# Substitutions in a minibinder against a lipocalin-domain protein

The target is a lipocalin/cytosolic fatty-acid binding domain-containing protein from a viral metagenome.

Target sequence: MNLVKALYFLFATATAFGPATVPELDVEKYTGRWYQVLGAPTNEIFQGYGTCLTADYGILSNGSVSVVNSQLDKNGNLEQIEGHAYYKNASDPGKLTVYLQGTPFDGPYWVVKLGEVKNDQYQYSIITVPSQISLWVIARDVQDFYNEYAKSVTSYLDSQKYHYETIVQDANCKYAPVL

Starting minibinder: VVKLKFKLPDLSDPKGRREFLDKHRDRINKHFPDIDLDALTEEEAAELIDLFKQMLPGPFEIFEAMKKFREE

Backbone model:
């Protein structure tokens, strides 16, 4: 067994097919502005150290999900990338695939847990990939997340043996405008 | 708003896989200090690339890692 296979095993679930994903996901309730509140330490390997991170999701005319990821660079300038998400298999509503403009391939977006719905919107989401090497927790409002959901979310993450850390953004973040 | 263009190495090719891993060596070894990237076989390098492709593209990704291959 080589070192690469050992690393893959450390992040994999007990199943051969990766973690179980949510059995239902209403895309209309998933649209809108999201903030990242927790992330796996390994995300850093390819995710940058920009600030004021946001993701904005919408519905395209073909039924796909539009994606805009935004951050500020080290000089405070807005950086954005656009893309879309779609289902490779409509019978797997928690397993999306994301394409971001300018890349040669798409990647998995596996939703393993959704928060309660308020005002027709999921209040948080937990996303991973088949190997579980990456993890993101996103929320509609950072303060509400820590006040209302953080204890139950971290209990869930601990029970599933995910590694995660708090994502801290400046108190006075100049987030990208909501469109 | 800047729209970025990237020219990634050919990840289906052994030389392209080695180039990609090399460009990200410091961050890979920060999180996996026991991996000797220079000692990987071609099969091991391909398996590691397949694992890393799952992280690309991801939520909140602005392709900081891809900027190492930016055109211009």

Every structure and every effect on binding here is computed, a judgment of a predicted interface rather than a measurement.

## Proline 59 to phenylalanine, alanine 65 to tryptophan

This pair of binder substitutions is predicted to be severely damaging, so the starting design remains our parent, the best so far. Pro59 sits in a loop against the target's Tyr109 and Trp136, while Ala65, in helix 3, rests on target Phe46. The new design cannot be placed reliably. Perhaps these spots have no room for large rings.

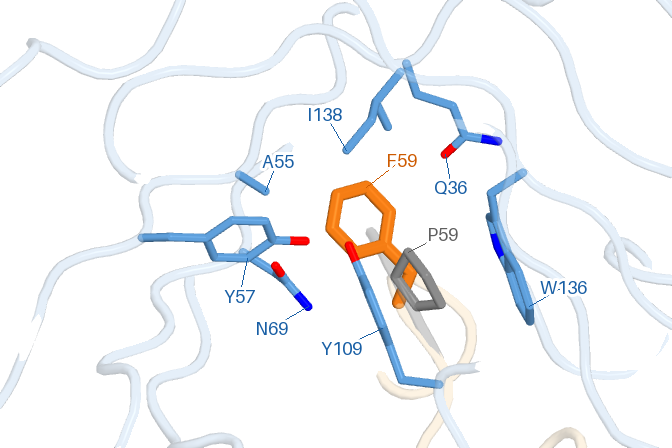
Proline 59 to phenylalanine near target Tyr109 and Trp136, with the old side chain gray, the new one orange and target residues blue. The close-ups each come from a single predicted structure, whose polar contacts are dashed; the text counts only contacts that most of the models share.

## Leucine 40 to methionine, leucine 48 to alanine, phenylalanine 52 to methionine

The design ranks lower than the parent. Met40, in a loop, gains target Leu3. In helix 2, Ala48 trades target Val4 for Leu3, and Met52 keeps target Phe46 but loses Ile133. Two slimmer side chains may fill this hydrophobic surface less well.

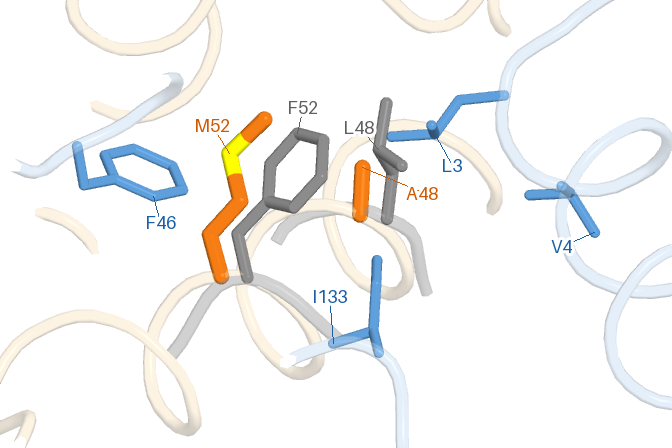
Phenylalanine 52 to methionine and leucine 48 to alanine, with target Leu3, Val4, Phe46 and Ile133.

## Lysine 30 to leucine, glutamate 44 to lysine, glutamine 54 to isoleucine

Here we rank far lower, with no dependable model of the complex. In the parent, Lys30 forms a salt bridge with target Glu44, the binder's own Glu44 hydrogen-bonds to target Asn2, and Gln54 to target Ser131. Leucine and isoleucine side chains cannot make such polar links, a plausible cost.

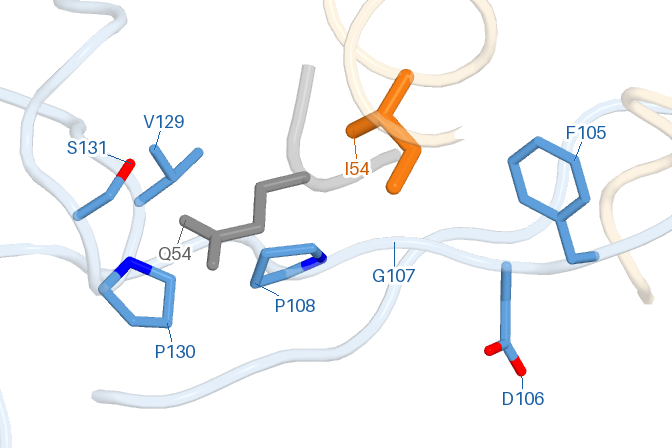
Glutamine 54 to isoleucine, overlaid on the parent's pose, near target Pro130 and Ser131.

## Lysine 5 to arginine, proline 57 to serine

These substitutions are predicted to be advantageous, and the design becomes the parent. Position 5 makes no lasting target contact either way. In the loop after helix 2, Ser57 keeps target Val98 and Gly107 but gives up Leu100, Phe105 and Asp106. Elsewhere, His31 gains target Thr42 and Met55 gains Ile45. A more flexible loop might let these residues settle, though the contacts offer no clear explanation.

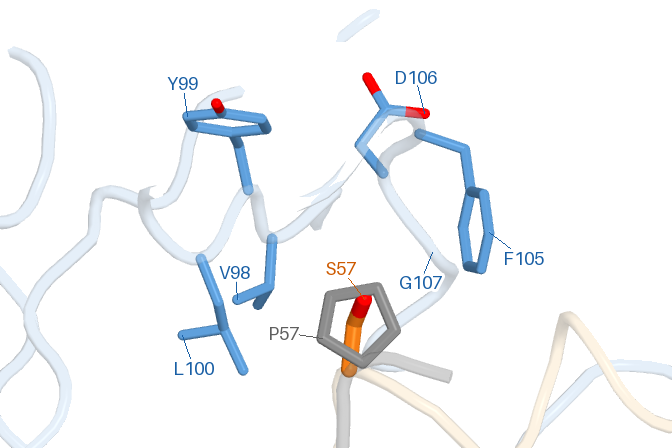
Proline 57 to serine, with target Val98, Leu100, Phe105 and Gly107.

## Methionine 55 to alanine, phenylalanine 63 to leucine, glutamate 64 to serine

The prediction is heavily damaging. Met55, in helix 2, reaches the target's Thr42, Ile45, Phe46 and Ile133, whereas alanine retains only Phe46. In helix 3, Leu63 loses target Leu100, and Ser64 swaps a hydrogen bond to target Gln71 for bonds to the backbone of Gln47 and Gly48. The lost hydrophobic packing probably outweighs any polar gain.

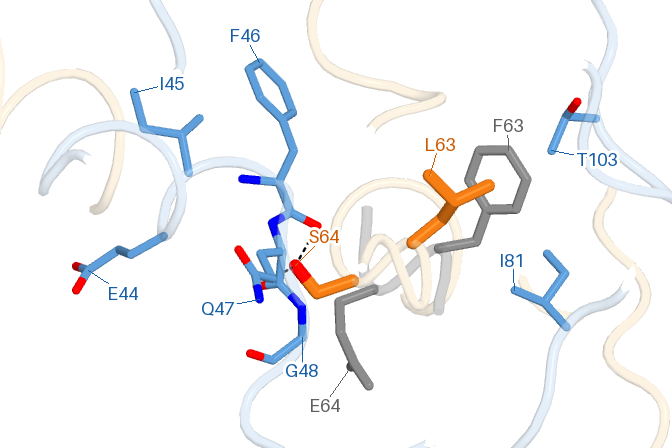
Glutamate 64 to serine and phenylalanine 63 to leucine, near target Gln47, Gly48 and Ile81.

## Glutamate 44 to aspartate, glutamate 64 to valine

This design ranks below the parent. Asp44 exchanges contact with target Leu3 for a hydrogen bond to Asn2. Val64 removes a negative charge near target Glu79 and gains a backbone bond to Phe46, but forfeits the bond to Gln71. Binder residue 61 also loses its backbone bond to target Asn69, so those losses may dominate.

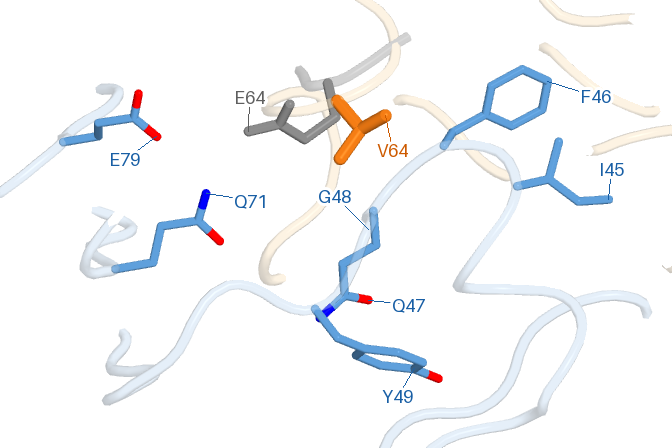
Glutamate 64 to valine, with target Phe46, Gln71 and Glu79.

## Histidine 31 to serine, glutamine 54 to histidine

Together these are predicted to be very damaging. His31, in helix 1, lies against the target's Pro41, Thr42 and Ile45 and hydrogen-bonds to its Glu44. Gln54 bonds to both the backbone and side chain of target Ser131. No trustworthy arrangement emerges afterward. Serine may be too short, and histidine may lack glutamine's bonding geometry.

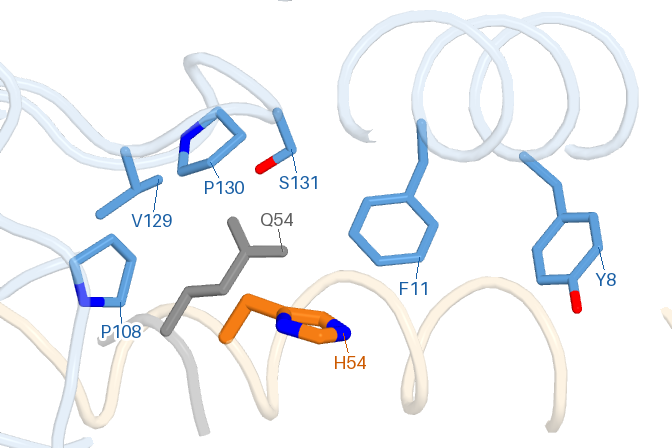
Glutamine 54 to histidine, near target Val129, Pro130 and Ser131.

## Phenylalanine 6 to tryptophan, isoleucine 28 to methionine, isoleucine 62 to valine

The ranking falls a long way. Trp6 makes fuller contact with target Gly102 and reaches Thr103, while position 28 loses a marginal touch on target Ile45. In helix 3, Val62 keeps target Ile81 and gains Leu100 but leaves Asn69, Ser70, Gln71 and Gln80. That retreat from the target's strands may be the larger cost.

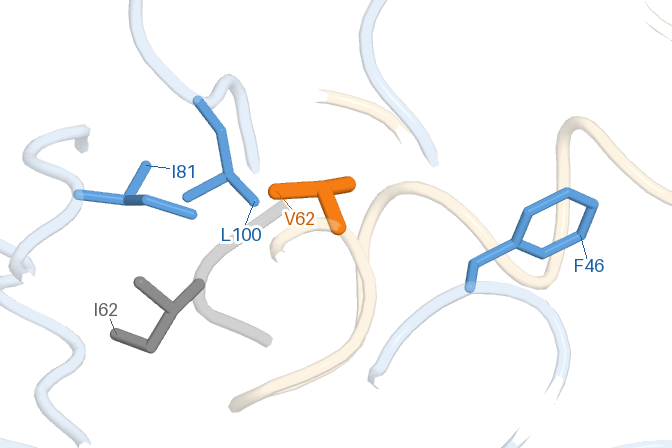
Isoleucine 62 to valine, the parent overlaid on the new pose, with target Phe46, Ile81 and Leu100.

## Proline 59 to glutamine, phenylalanine 63 to tyrosine

This pair ranks far below the parent, and its placement is uncertain. Pro59 nestles against the target's Tyr109, Ile127 and Trp136, and Phe63 against Ile81, Leu100 and Thr103. Both substitutions bring polar groups to largely hydrophobic spots, and the first also removes a ring that may hold the loop in shape.

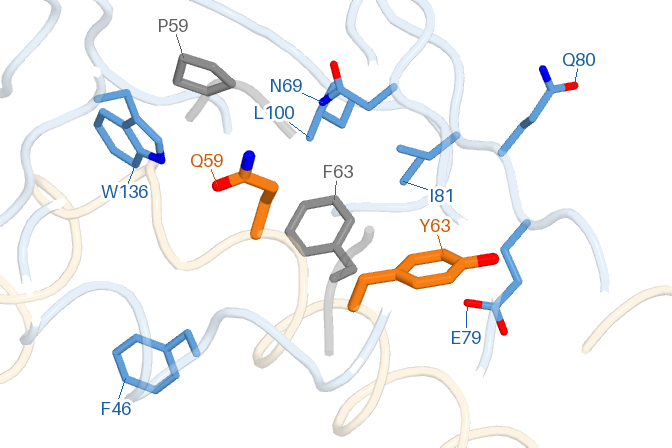
Proline 59 to glutamine and phenylalanine 63 to tyrosine, overlaid on the parent's pose, near target Ile81, Leu100 and Trp136.

## Phenylalanine 60 to threonine, glutamate 61 to glutamine

These substitutions are predicted to be tolerated, ranking about level, so we keep the parent. Phe60, in the loop before helix 3, covers a broad target patch including Trp34, Leu53, Thr54 and Ile138. Threonine retains only Leu53 and Thr54 of these, but hydrogen-bonds to target Gln36 and Gln47. Gln61 keeps its backbone bond to target Asn69. Polar contacts seem to compensate for lost bulk.

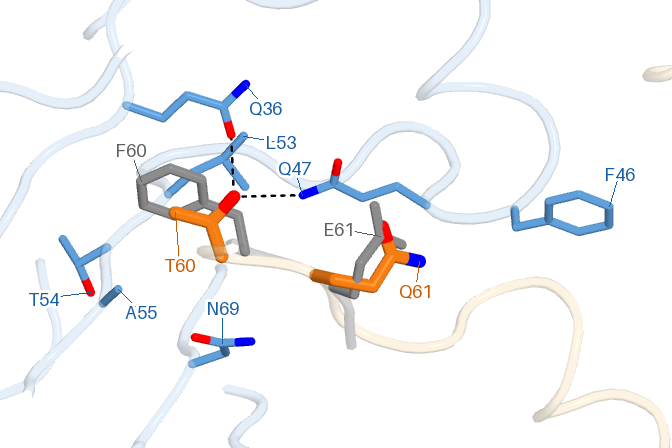
Phenylalanine 60 to threonine and glutamate 61 to glutamine, with target Gln36, Gln47 and Asn69.

## Isoleucine 35 to methionine, glutamate 61 to lysine

A strongly damaging effect is predicted. Met35, in a loop, keeps target Leu7 but loses Leu3. Lys61 reverses the charge and gives up the backbone bond to target Asn69, lying instead against Leu100. That hydrophobic neighbor may be a poor home for lysine.

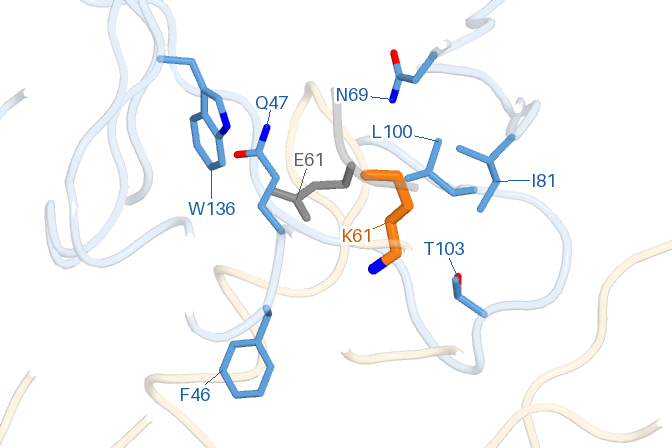
Glutamate 61 to lysine, near target Asn69 and Leu100.

## Histidine 24 to serine, phenylalanine 32 to methionine, proline 59 to valine

We land much lower than the parent. Ser24, in helix 1, only grazes target Phe46, which histidine contacts fully. Phe32 spans the target's Leu7, Leu10, Phe11, Ile45 and Ile133, while methionine holds just Ile45. Val59 keeps proline's packing partners, though its backbone bond moves from target Trp136 to Asn69. Losing the rings at 24 and 32 plausibly thins the interface.

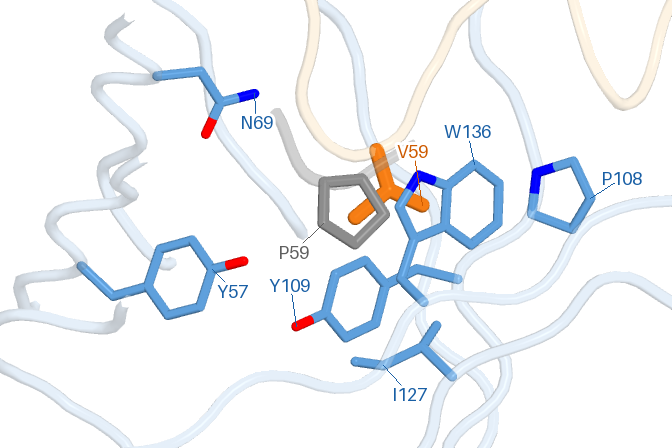
Proline 59 to valine, with target Asn69, Tyr109, Ile127 and Trp136.

## Valine 1 to methionine, histidine 24 to phenylalanine

This design ranks higher and takes over as parent. Met1 touches target Leu78 and Gln80, just as valine does. Phe24 keeps target Phe46 and adds Ile45, and a nonpolar ring likely suits that hydrophobic pair. Nearby, Arg27 replaces Lys30 as the salt-bridge partner of target Glu44. We cannot separate the two substitutions' contributions.

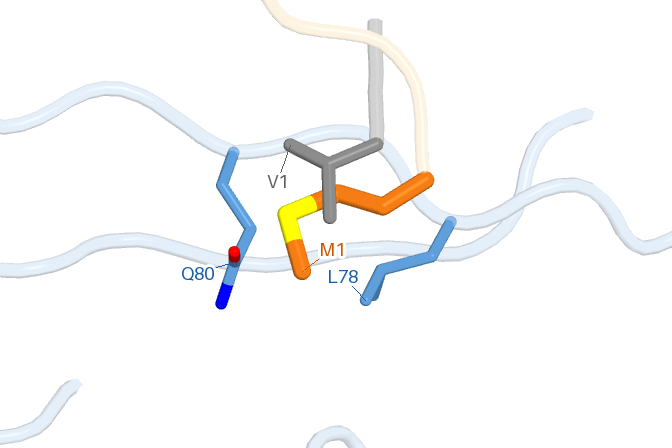
Valine 1 to methionine, beside target Leu78 and Gln80.

## Serine 57 to glycine, phenylalanine 63 to leucine

The combination is predicted to be damaging. Ser57 hydrogen-bonds to the backbone of target Gly107, whereas glycine merely brushes the area. In this parent, Phe63 spreads over the target's Asn69 to Gln71 and Glu79 to Ile81, but leucine reaches only Ile81 and Thr103. This is another hint that position 63 needs a broad side chain.

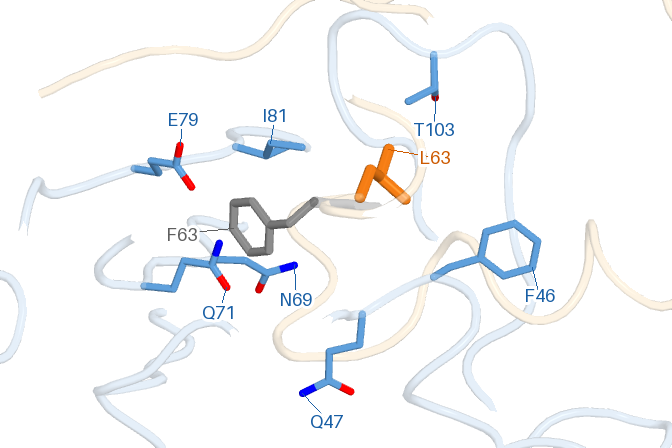
Phenylalanine 63 to leucine, with target Asn69, Gln71, Glu79 and Ile81.

## Glutamate 47 to tyrosine, phenylalanine 60 to glutamine

The parent ranks higher than this design. Tyr47, in helix 2, firms up contact with target Val4 and Tyr8. Gln60 hydrogen-bonds to target Gln36 but leaves Leu53, Thr54, Ala55 and Ile138, and neighboring Glu61 loses its bonds to target Gln47 and Trp136. Since threonine keeps Leu53 and Thr54 in the tolerated design, leaving that patch may matter more than polarity itself.

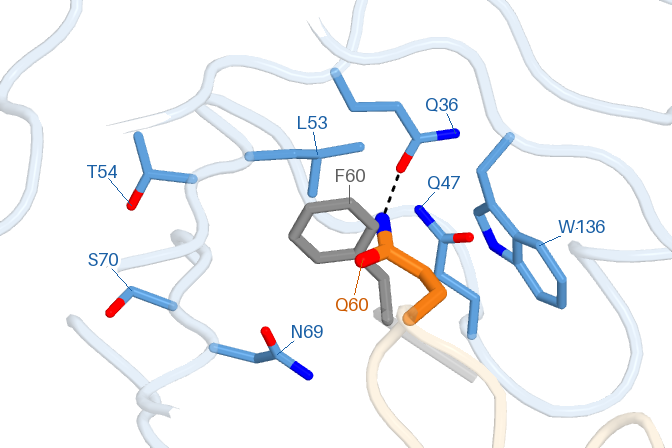
Phenylalanine 60 to glutamine, near target Gln36, Leu53 and Thr54.

## Valine 2 to leucine, lysine 53 to leucine

These two leucines are predicted to be damaging. Val2 makes a backbone hydrogen bond with target Leu78, while Leu2 only skims target Gln80. Position 53, in helix 2, rests on target Phe105 either way. The lost bond could contribute, although the contacts explain little.

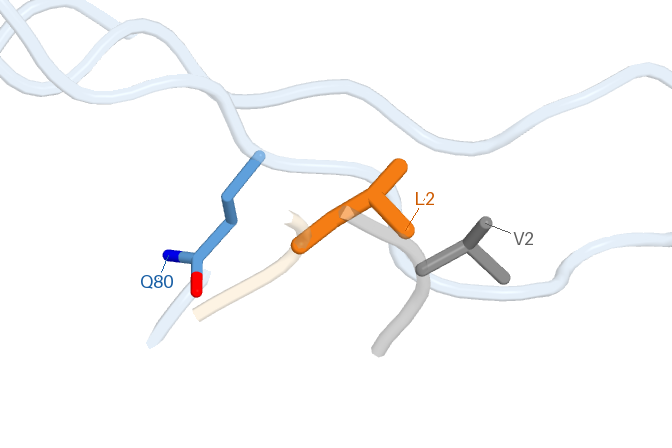
Valine 2 to leucine, the parent overlaid on the new pose, beside target Gln80.

## Aspartate 36 to methionine, methionine 55 to lysine

This design drops far down the ranking, without a credible bound arrangement. Asp36, in a loop, hardly meets target Leu3, but Met55 sits among the target's Thr42, Phe46 and Ile133. Burying a charge there is the likelier problem.

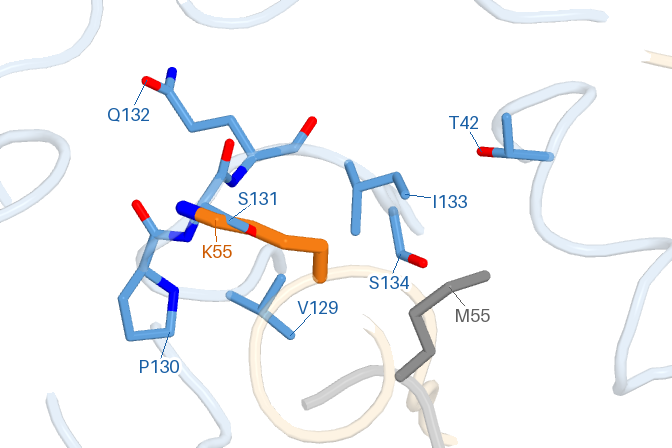
Methionine 55 to lysine, overlaid on the parent's pose, near target Thr42 and Ile133.

## Serine 57 to glutamine, glutamate 61 to glycine, phenylalanine 63 to tryptophan

The trio is predicted to be advantageous, and we carry it forward. Gln57 reaches further than serine, hydrogen-bonding to target Thr103 and the backbone of Leu100 and Phe105. Gly61 surrenders glutamate's bonds to target Gln47 and Trp136. Trp63 keeps phenylalanine's partners and adds a hydrogen bond to target Gln71 and a backbone bond to Phe46. Glycine may make room for the larger ring, but no design isolates these effects.

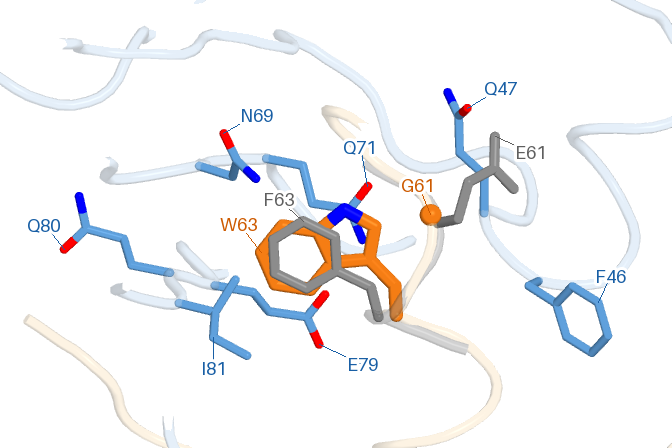
Phenylalanine 63 to tryptophan and glutamate 61 to glycine, with target Phe46, Gln47, Gln71 and Ile81.

## What the predictions favor

That last design is the best overall, ranking far higher than the start, with a confidently predicted interface. It carries Met1, Arg5, Phe24, Gln57, Gly61 and Trp63.

Final sequence: MVKLRFKLPDLSDPKGRREFLDKFRDRINKHFPDIDLDALTEEEAAELIDLFKQMLQGPFGIWEAMKKFREE

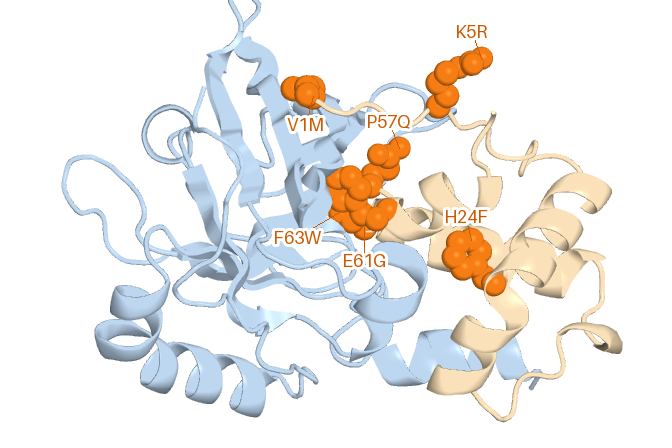
The final complex, target pale blue and binder pale orange, with side chains that differ from the start as orange spheres.

Because substitutions come in groups, the lessons for single positions are inferences. The predictions favor substantial hydrophobic side chains around the target's Ile45, Phe46 and Ile133, supplied by binder Phe24, Phe32, Phe52 and Met55, with Ile35 and Leu48 covering the target's N-terminal helix. They favor proline at 59 against target Tyr109 and Trp136, and a broad aromatic at 63 across the strands bearing target Gln71 and Ile81.

The favored polar partners are binder Gln54 for target Ser131, Gln57 for the target loop around Thr103, and Arg27 and His31 for target Glu44. Position 60 appears to accept phenylalanine or threonine, both of which stay on target Leu53 and Thr54.

The predictions argue against shrinking the hydrophobic anchors, placing lysine at 55 or 61, and replacing Gln54 or Pro59.